The starting design was a 64-residue minibinder with three helices, set against a pyrroline-5-carboxylate reductase catalytic N-terminal domain-containing protein from Actinomycetes.

Target sequence: MATLGIIGAGAIGTRLAQQAITAGIDVVLANSRGPETLAETVAQLGARARAATPAEAARAGDRVVVSIPLAAYRQLPVAELAGKVVLDTSNYYASRDGRLPRLDTGELTTSELVQQHLAGAHLVKAFNSISDHHIPALARPAGAPDRTALPIAGDDPQAKADAAELISRLGFDTVDAGPLSESWRFEPETDPYVLPYSADPDAVMASWERLVEALRNGNPPQLPAPDPGAPLPAARLRALLAGASRKLTADRMIA

Starting binder sequence: GKTMREQLTEAIYDIYGKQLSPARLNEVVDASERYVRIQLANNPELDEDEEVQKLIEQLRQGKR

The two are predicted to dock like this:
Amino acid sequence: MATLGIIGAGAIGTRLAQQAITAGIDVVLANSRGPETLAETVAQLGARARAATPAEAARAGDRVVVSIPLAAYRQLPVAELAGKVVLDTSNYYASRDGRLPRLDTGELTTSELVQQHLAGAHLVKAFNSISDHHIPALARPAGAPDRTALPIAGDDPQAKADAAELISRLGFDTVDAGPLSESWRFEPETDPYVLPYSADPDAVMASWERLVEALRNGNPPQLPAPDPGAPLPAARLRALLAGASRKLTADRMIA
Amino acid sequence: GKTMREQLTEAIYDIYGKQLSPARLNEVVDASERYVRIQLANNPELDEDEEVQKLIEQLRQGKR
């Protein structure tokens, strides 16, 4: 019997819940507002899903996905996550999360900070570097010739193997980028982050520029069609990770 | 309660956070705040929180 706990019901958490259910994995989904706020979401996901508190989702899950804004990481249920393989999907966005000096200086990666708080958990950074729309678009059965690879990082080799098995059931290959200290290689603004999964990254950028211009002029937003995605083979992902540059821009430091 | 900018930041990063760089996300937040301020300036009887939530809902519906 396989159960995936999901703490966080935003875009990524909801997409991962859908993939897990398609794979025959039961889902226990939680948010910060309370399980009653998830009734419509759970109804849409179907009979394999139920709503719970974060502590209940952590207890019920064989593995647990954390998909919350980084700013809220101290609210995670430390005791209930102890001993668990925990997939950390978070990214640091200073304008959203507030300034975190140890991340701003590069002393810690985002997932190292989360791992310090979740001292008893076996944290694996995963699913932080793909758009939520690309998850269902690019998921493929194991062995498919066009299967997309996602990067992972973690300090516990068994936890990485366990996470990789789950990620394969969700439709993706993995490339192990090393310990959490190396997970900067697929943080925002690095080459493996997001754009390699796009079918037409120039069109994506142009459509966002049009949205911004419309809003600045007081005009109703004209939303782009979702990018359909392009498969990213493990060999290409491996090359992107190897060539990644740790260039932190001021945007991560601006409130 | 949350300010206009806090509400927009939270929603936009949830909707678009894995699609855009932080620089681009901040551009969308800035433009969204400006959009709402233009609506309020053009009709001062509008409620700020309602206009913020209306824009957020439009942006969420575009993801379909």
């Amino acid at each position: 019997m396989a159960t995936l706990g999901i703490i966080g019901a935003g875009a990524i958490g909801t997409r991962l819940a859908q993939q897990a259910i398609t794979a025959g994995i039961d889902v226990v989904l939680a948010n910060s507002r309370g399980p009653e706020t998830l009734a419509e979401t759970v109804a849409q996901l179907g009979a394999r899903a139920r709503a719970a508190t974060p502590a209940e989702a952590a207890r019920a899950g064989d593995r647990v996905v954390v998909s919350i804004p980084l700013a809220a990481y101290r609210q995670l249920p430390v005791a209930e996550l102890a001993g668990k393989v925990v997939l950390d999907t978070s990214n640091y966005y200073a304008s959203r999360d507030g300034r975190l000096p140890r991340l701003d200086t590069g002393e810690l990666t985002t997932s190292e900070l989360v791992q310090q708080h979740l001292a008893g958990a076996h944290l694996v950074k995963a699913f932080n570097s793909i758009s939520d729309h690309h998850i269902p678009a690019l998921a493929r059965p194991a062995g498919a010739p066009d299967r997309t690879a996602l990067p992972i990082a973690g300090d516990d080799p068994q936890a990485k193997a366990d996470a990789a098995e789950l990620i394969s059931r969700l439709g993706f290959d993995t490339v192990d980028a090393g310990p959490l200290s190396e997970s900067w290689r697929f943080e925002p603004e690095t080459d493996p982050y997001v754009l390699p999964y796009s079918a037409d990254p120039d069109a994506v950028m142009a459509s966002w520029e049009r949205l911004v211009e419309a809003l600045r002029n007081g005009n109703p937003p004209q939303l782009p069609a979702p990018d359909p995605g392009a498969p990213l083979p493990a060999a290409r992902l491996r090359a992107l990770l190897a060539g990644a540059s740790r260039k932190l821009t001021a945007d991560r430091m601006i409130a | 309660g949350k300010t206009m900018r806090e509400q927009l930041t939270e929603a936009i990063y949830d909707i678009y956070g894995k699609q855009l760089s932080p620089a681009r996300l901040n551009e969308v937040v800035d433009a969204s705040e400006r959009y709402v301020r233009i609506q309020l300036a053009n009709n001062p009887e509008l409620d700020e929180d309602e206009e913020v939530q209306k824009l957020i809902e439009q942006l969420r519906q575009g993801k379909r």

All structures and binding effects described here were computed, not measured.

The binder's first helix laid Y13 against target Y93 and R96, and Y16 against target W208. From the following loop, K18 reached in among target I12, T89, N128 and S131. The second helix ran from P22, beside target Y93, P188 and E189, to A31 and Y35, which met the end of a target helix around L215. The third helix touched target P221 and D132. This design was the first reference, and each candidate was made from, and compared with, the reference current at the time.

## Candidate 1: R34K

R34K, in the second helix, left the ranking about the same. The arginine had rested against target R216 and hydrogen-bonded to its backbone. Lysine kept the packing without the bond, which suggests that the bond contributed little. The reference did not change.

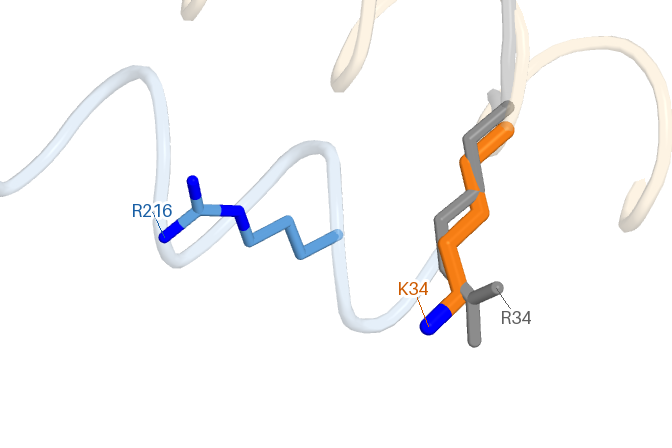
R34K beside target R216, with the old side chain in gray, the new one in orange and the target in blue. Here and below, any dashes link polar atoms that lie close in one sampled model; the text follows the consensus of the predictions, so the two can differ.

## Candidate 2: I38V

With I38V, predicted affinity was essentially unchanged. Isoleucine, late in the second helix, had lain against target G218, which the shorter valine only grazed. That contact appeared to matter little, and the mutation was not kept.

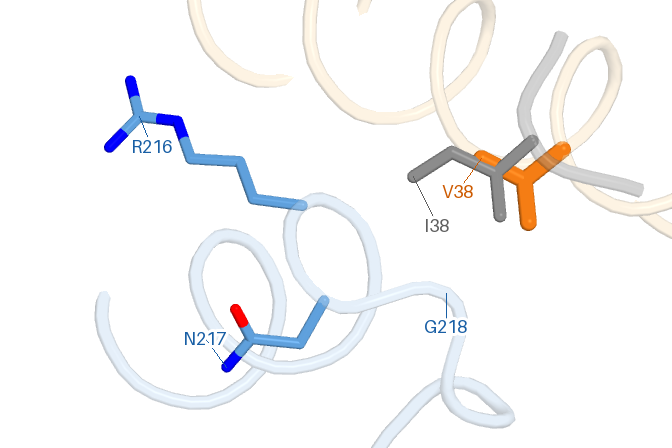
I38V with target R216, N217 and G218.

## Candidate 3: Q58I

Q58I, in the third helix, was predicted to boost binding. Glutamine had only brushed target P221 and L223, whereas isoleucine settled against P221, and nearby binder L55 gained contact with target L215. Closer nonpolar packing probably outweighed the losses elsewhere, which included hydrogen bonds to target A11 and D251. This candidate became the reference.

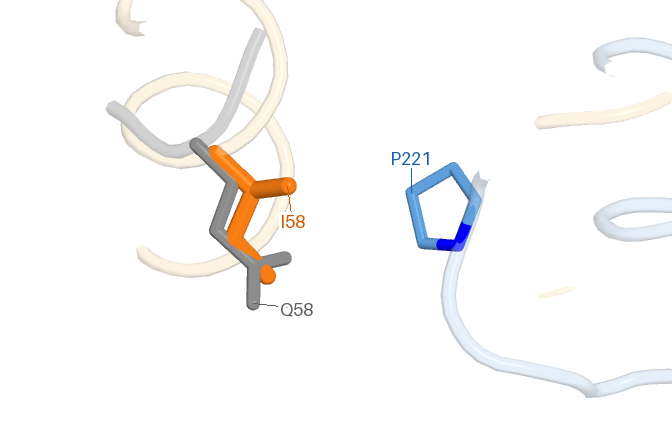
Q58I beside target P221.

## Candidate 4: R24K/N26S

The second-helix pair R24K/N26S ranked lower and was dropped. Arginine had leaned on target M205, while lysine made only glancing contact with M205 and E209. Asparagine had hydrogen-bonded to target S95 and D251, but the shorter serine found no lasting partner. Those lost bonds are a plausible cause, although neither mutation was tried alone.

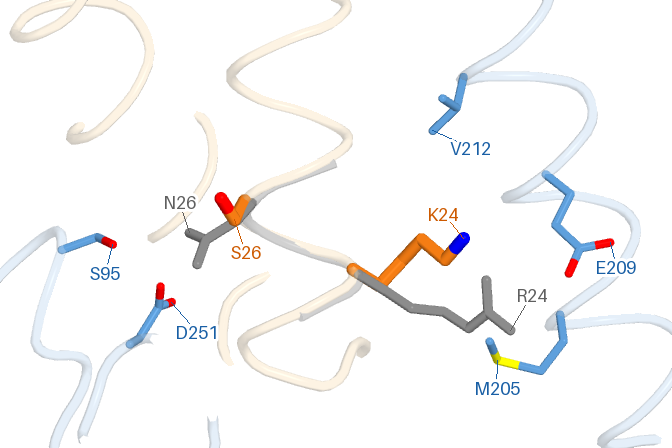
R24K/N26S with target S95, M205, E209, V212 and D251.

## Candidate 5: Y35K

Y35K made the design far less likely to bind, by the model, and was discarded. The tyrosine in the second helix had covered target L215, G218 and N219, where a helix gives way to a loop. With lysine, the binder could not be placed reliably. A flexible, charged chain was presumably a poor substitute for a broad ring on this surface.

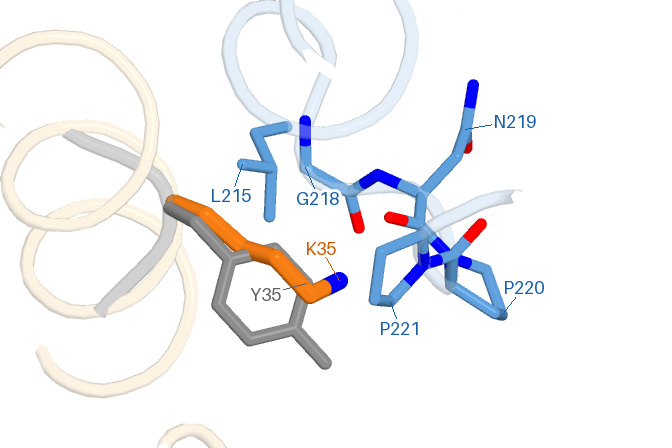
Y35K laid onto the earlier design's pose, near target L215 and G218 to P221.

## Candidate 6: Y16M/R24E/Y35M

Predicted affinity was much lower for Y16M/R24E/Y35M. In the first helix, M16 touched target L211 in place of W208. E24 still met target M205 and added W208, but it brought a negative charge near target E209. M35 kept the tyrosine's neighbours and added target P220. With so much contact retained, the large drop had no clear explanation, though the lost aromatic rings or the reversed charge may have contributed. The reference stayed as it was.

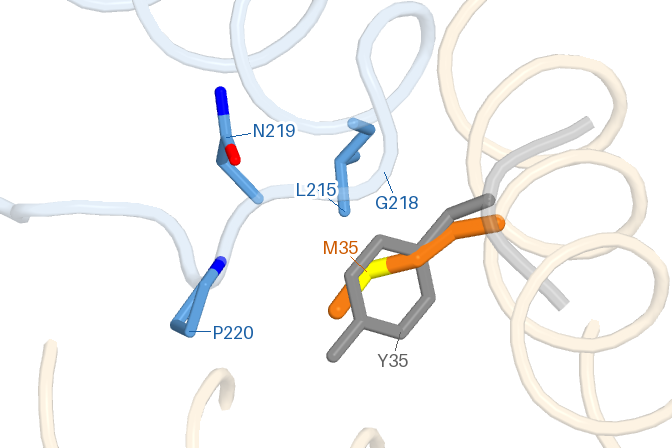
Y35M with target L215, G218, N219 and P220.

## Candidate 7: G17R/A31T/Y35P

G17R/A31T/Y35P ranked far worse and was set aside. The backbone of loop residue G17 had hydrogen-bonded to target Y93 and Y193, A31 had fitted against target V212 and L215, and Y35 had covered the adjoining loop. No dependable arrangement emerged for the variant. Proline could have disrupted the second helix and threonine could have crowded a close fit, but their effects cannot be separated from that of the arginine.

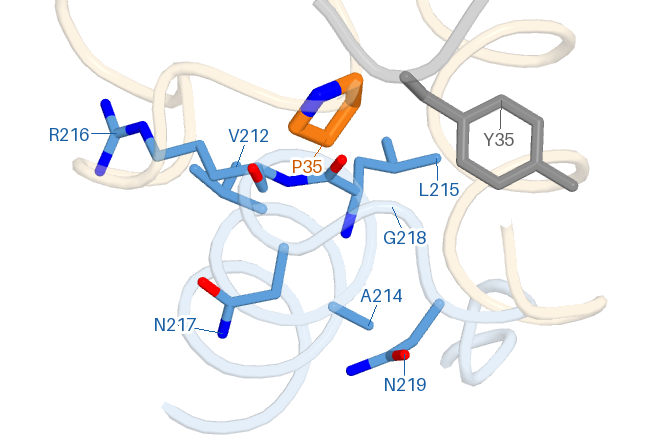
Y35P laid onto the earlier design's pose, with target V212 and A214 to N219.

## Candidate 8: Q19I/K63V

Q19I/K63V was predicted to diminish binding sharply. In the binder's loop, glutamine had touched target H133 and W208, and isoleucine kept only H133. In the third helix, valine gave up the lysine's salt bridge to target D132 and merely skimmed H133 and P226. Binder Y16 also lost target W208, and binder K18 lost its bond to the T89 backbone. Either the missing charge pair or the disturbed loop could have been responsible, and neither mutation was kept.

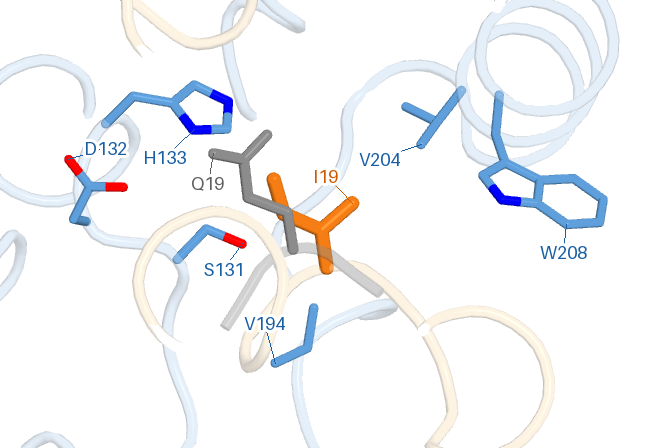
Q19I among target S131, D132, H133, V194, V204 and W208.

## Candidate 9: G17M/R24K

G17M/R24K ranked higher. Methionine exchanged the glycine's backbone hydrogen bonds to target Y93 and Y193 for packing against Y93, and neighbouring binder K18 gained a bond to the target F127 backbone. K24 had less contact with target M205 than arginine had made. The loop therefore seemed the likelier source of the gain, since methionine fits well against aromatic rings, but no candidate isolated it. Both mutations joined Q58I in the new reference.

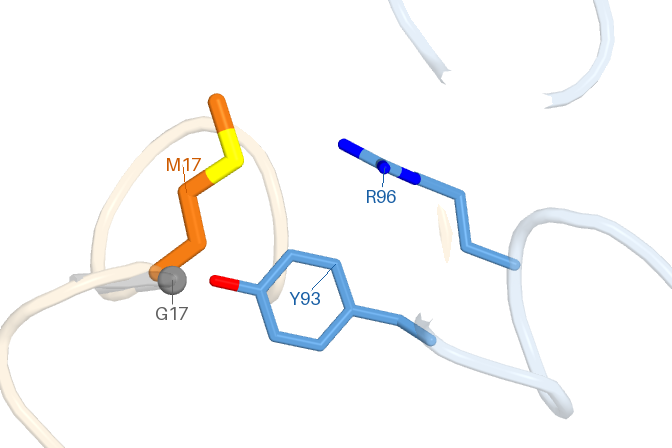
G17M with target Y93 and R96.

## Candidate 10: T9W/V28F

With T9W/V28F, predicted affinity was lower. In the first helix, tryptophan kept the threonine's contact with target S95 and added R96. In the second, phenylalanine reached beyond target L211 to W208 and L215. However, binder M17 lost target Y93 and binder L55 lost target L215, so the bulky rings may have displaced useful packing elsewhere. The reference was retained.

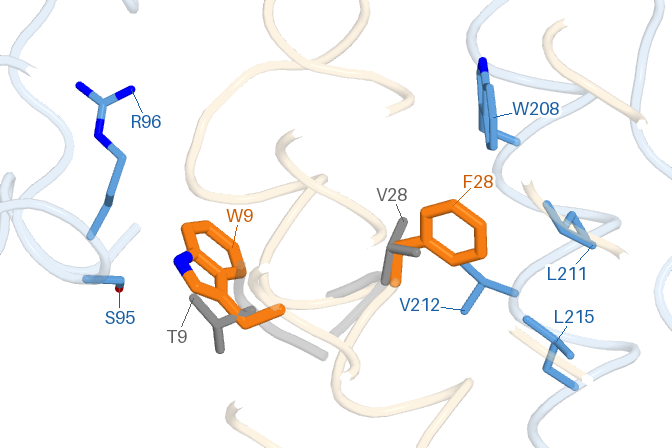
T9W/V28F with target S95, R96, W208, L211, V212 and L215.

## Candidate 11: R34Q/Y35R

R34Q/Y35R ranked far lower and was not carried forward. The original pair had spanned target L215, R216, G218 and N219, while the variant's position on the target was uncertain. The result echoed Y35K and suggested that a positive side chain could not replace the ring, although R34Q may have added to the loss.

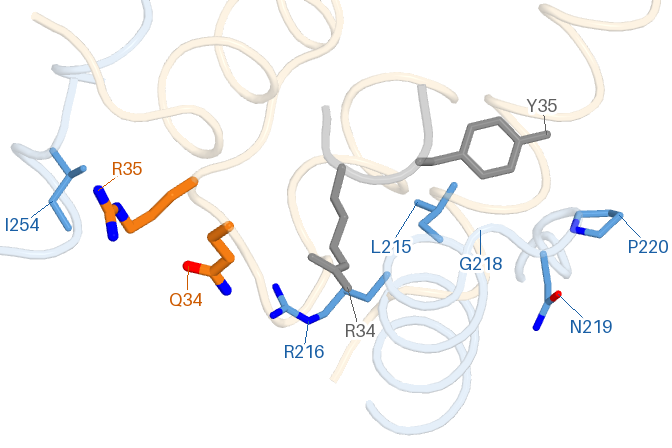
R34Q/Y35R laid onto the earlier design's pose, near target L215, R216, G218 and N219.

## Candidate 12: T9P/V28F

By the model, T9P/V28F was much less likely to bind. T9 had touched target S95 and V28 had touched target L211, but the variant gave no trustworthy complex to compare. V28F had fared less badly alongside tryptophan, which points toward proline, a residue lacking the backbone hydrogen that a helix normally uses. The pair was rejected.

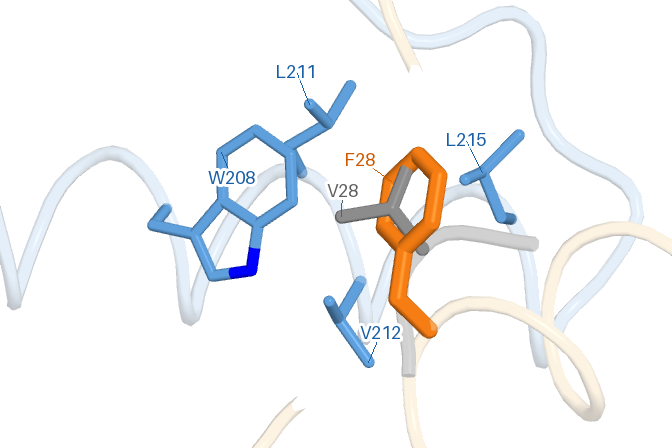
V28F with target W208, L211, V212 and L215.

## Candidate 13: Y13L/K18R/Y35V

Y13L/K18R/Y35V ranked much worse, leaving the reference in place. Y13 had lain across target Y93, S95 and R96, K18 had bonded to the backbone of target T89 and F127, and Y35 had sat over target L215. The variant's contacts could not be established. Replacing both tyrosines with smaller side chains plausibly removed support at separate ends of the interface, and the arginine's own effect could not be read.

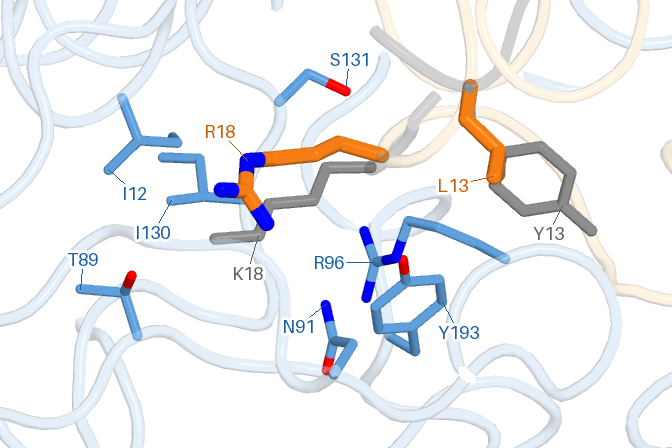
Y13L/K18R with target I12, T89, N91, R96, I130, S131 and Y193.

## Candidate 14: Q19R/Y35R

Predicted affinity was far lower with Q19R/Y35R, which was also dropped. Q19 had rested against target W208 and Y35 against L215, G218 and N219. With arginine at both sites, the binder found no convincing placement. Loss of the tyrosine was again a likely cause, though the loop mutation could have shared in it.

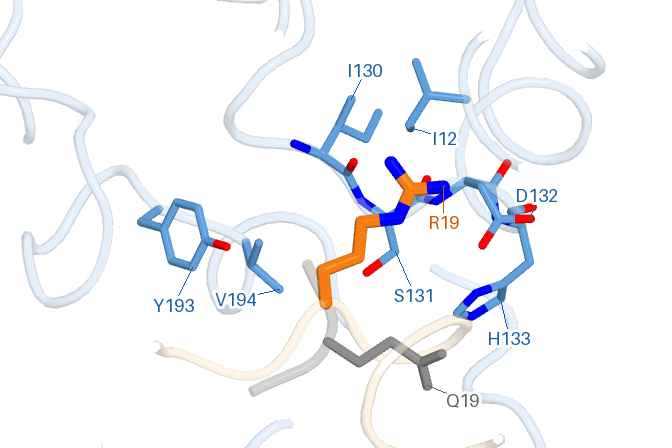
Q19R laid onto the earlier design's pose, near target I12, I130 to H133, Y193 and V194.

## Candidate 15: K18R/Q39K/I58E

K18R/Q39K/I58E ranked better. In the loop, arginine kept the lysine's hydrogen bonds to the backbone of target T89 and F127, added bonds to the backbone of N128 and I130, and lay against Y193. Its flat guanidinium group can donate hydrogen bonds in several directions, which suits a site lined with backbone carbonyls.

In the second helix, K39 lost the glutamine's bond to the target G218 backbone. In the third, E58 still met target P221, so that contact did not require isoleucine. The contacts favored K18R as the explanation, though it was not tested alone. All three mutations entered the reference.

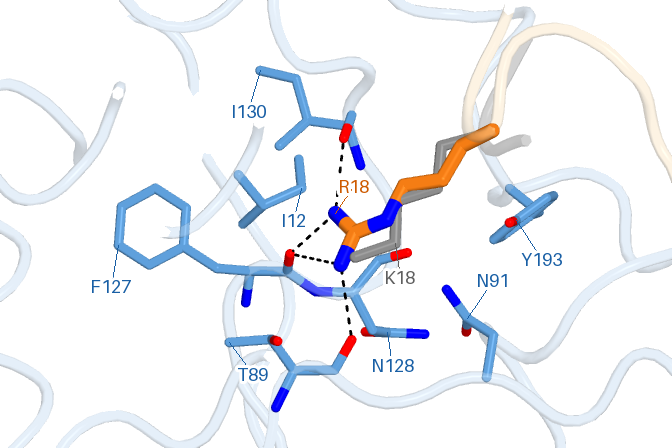
K18R among target I12, T89, N91, F127, N128, I130 and Y193.

## Candidate 16: A31G

A31G was predicted to diminish binding greatly and was not adopted. The alanine's methyl group had nestled against target V212 and L215, whereas glycine scarcely reached L215 and R216. Farther away, binder R18 and A23 lost hydrogen bonds to target I130 and E189, respectively. Removing the methyl probably left a gap in the nonpolar packing and may also have loosened the second helix.

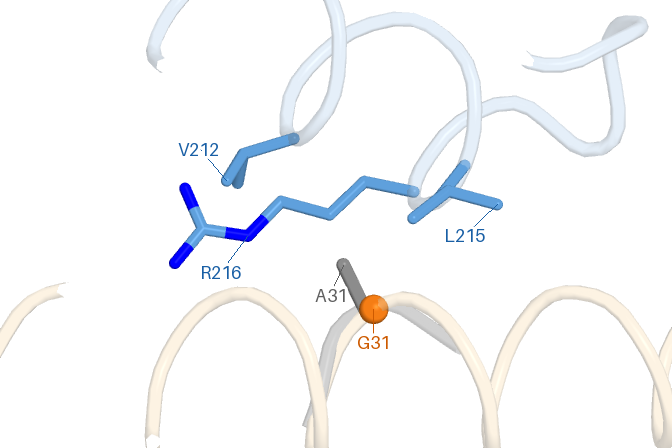
A31G with target V212, L215 and R216.

## Candidate 17: Y13H/P22L

Y13H/P22L ranked far lower. Histidine kept target Y93 but traded the tyrosine's contact with R96 for a hydrogen bond to S95. Early in the second helix, leucine kept target Y93 and E189, lost P188 and gained R252. Its backbone bonded to E189 as binder A23 ceased to, and binder N26 lost its bond to S95. The helix may have been seated less well, but neither mutation could be blamed alone, and the reference stood.

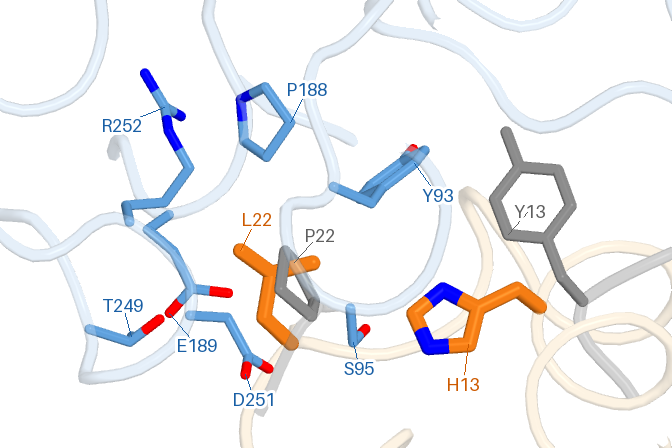
Y13H/P22L with target Y93, S95, P188, E189 and R252.

## The final design and what the target favors

Candidate 15 was the best design overall and ranked far higher than the start. It carried G17M/K18R/R24K/Q39K/Q58E, and its interface was predicted with confidence.

Final binder sequence: GKTMREQLTEAIYDIYMRQLSPAKLNEVVDASERYVRIKLANNPELDEDEEVQKLIEELRQGKR

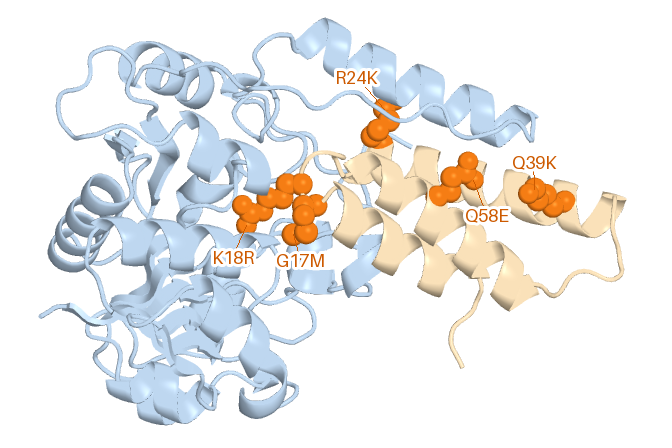
The final complex, with the target in pale blue, the binder in pale orange and the side chains that differ from the start as orange spheres.

The predictions favored a binder held at both its loop and its second helix. In the loop, the best design used arginine at position 18 to bond with the target backbone at T89, F127, N128 and I130. Beside it was methionine at 17, which by then touched target A11 rather than Y93. Both arrived with other mutations, so their individual value remained an inference. The most direct evidence concerned the patch around target L215, where the predictions preferred alanine's small methyl group at binder position 31 and tyrosine's ring at 35. Every candidate that replaced Y35 ranked far worse.

Combined mutations gave weaker support for keeping the binder's aromatic Y13 and Y16, its rigid P22, its polar Q19 and N26, and its positive K63. Position 58 appeared to benefit from a side chain that reached target P221, as both isoleucine and glutamate did. Positions 34 and 38 tolerated conservative changes.

The predictions argued against glycine at 31, positive charge at 35 and, less directly, new prolines within the helices. They also disfavored adding bulky rings at 9 and 28 together, where new contacts came at the expense of existing ones.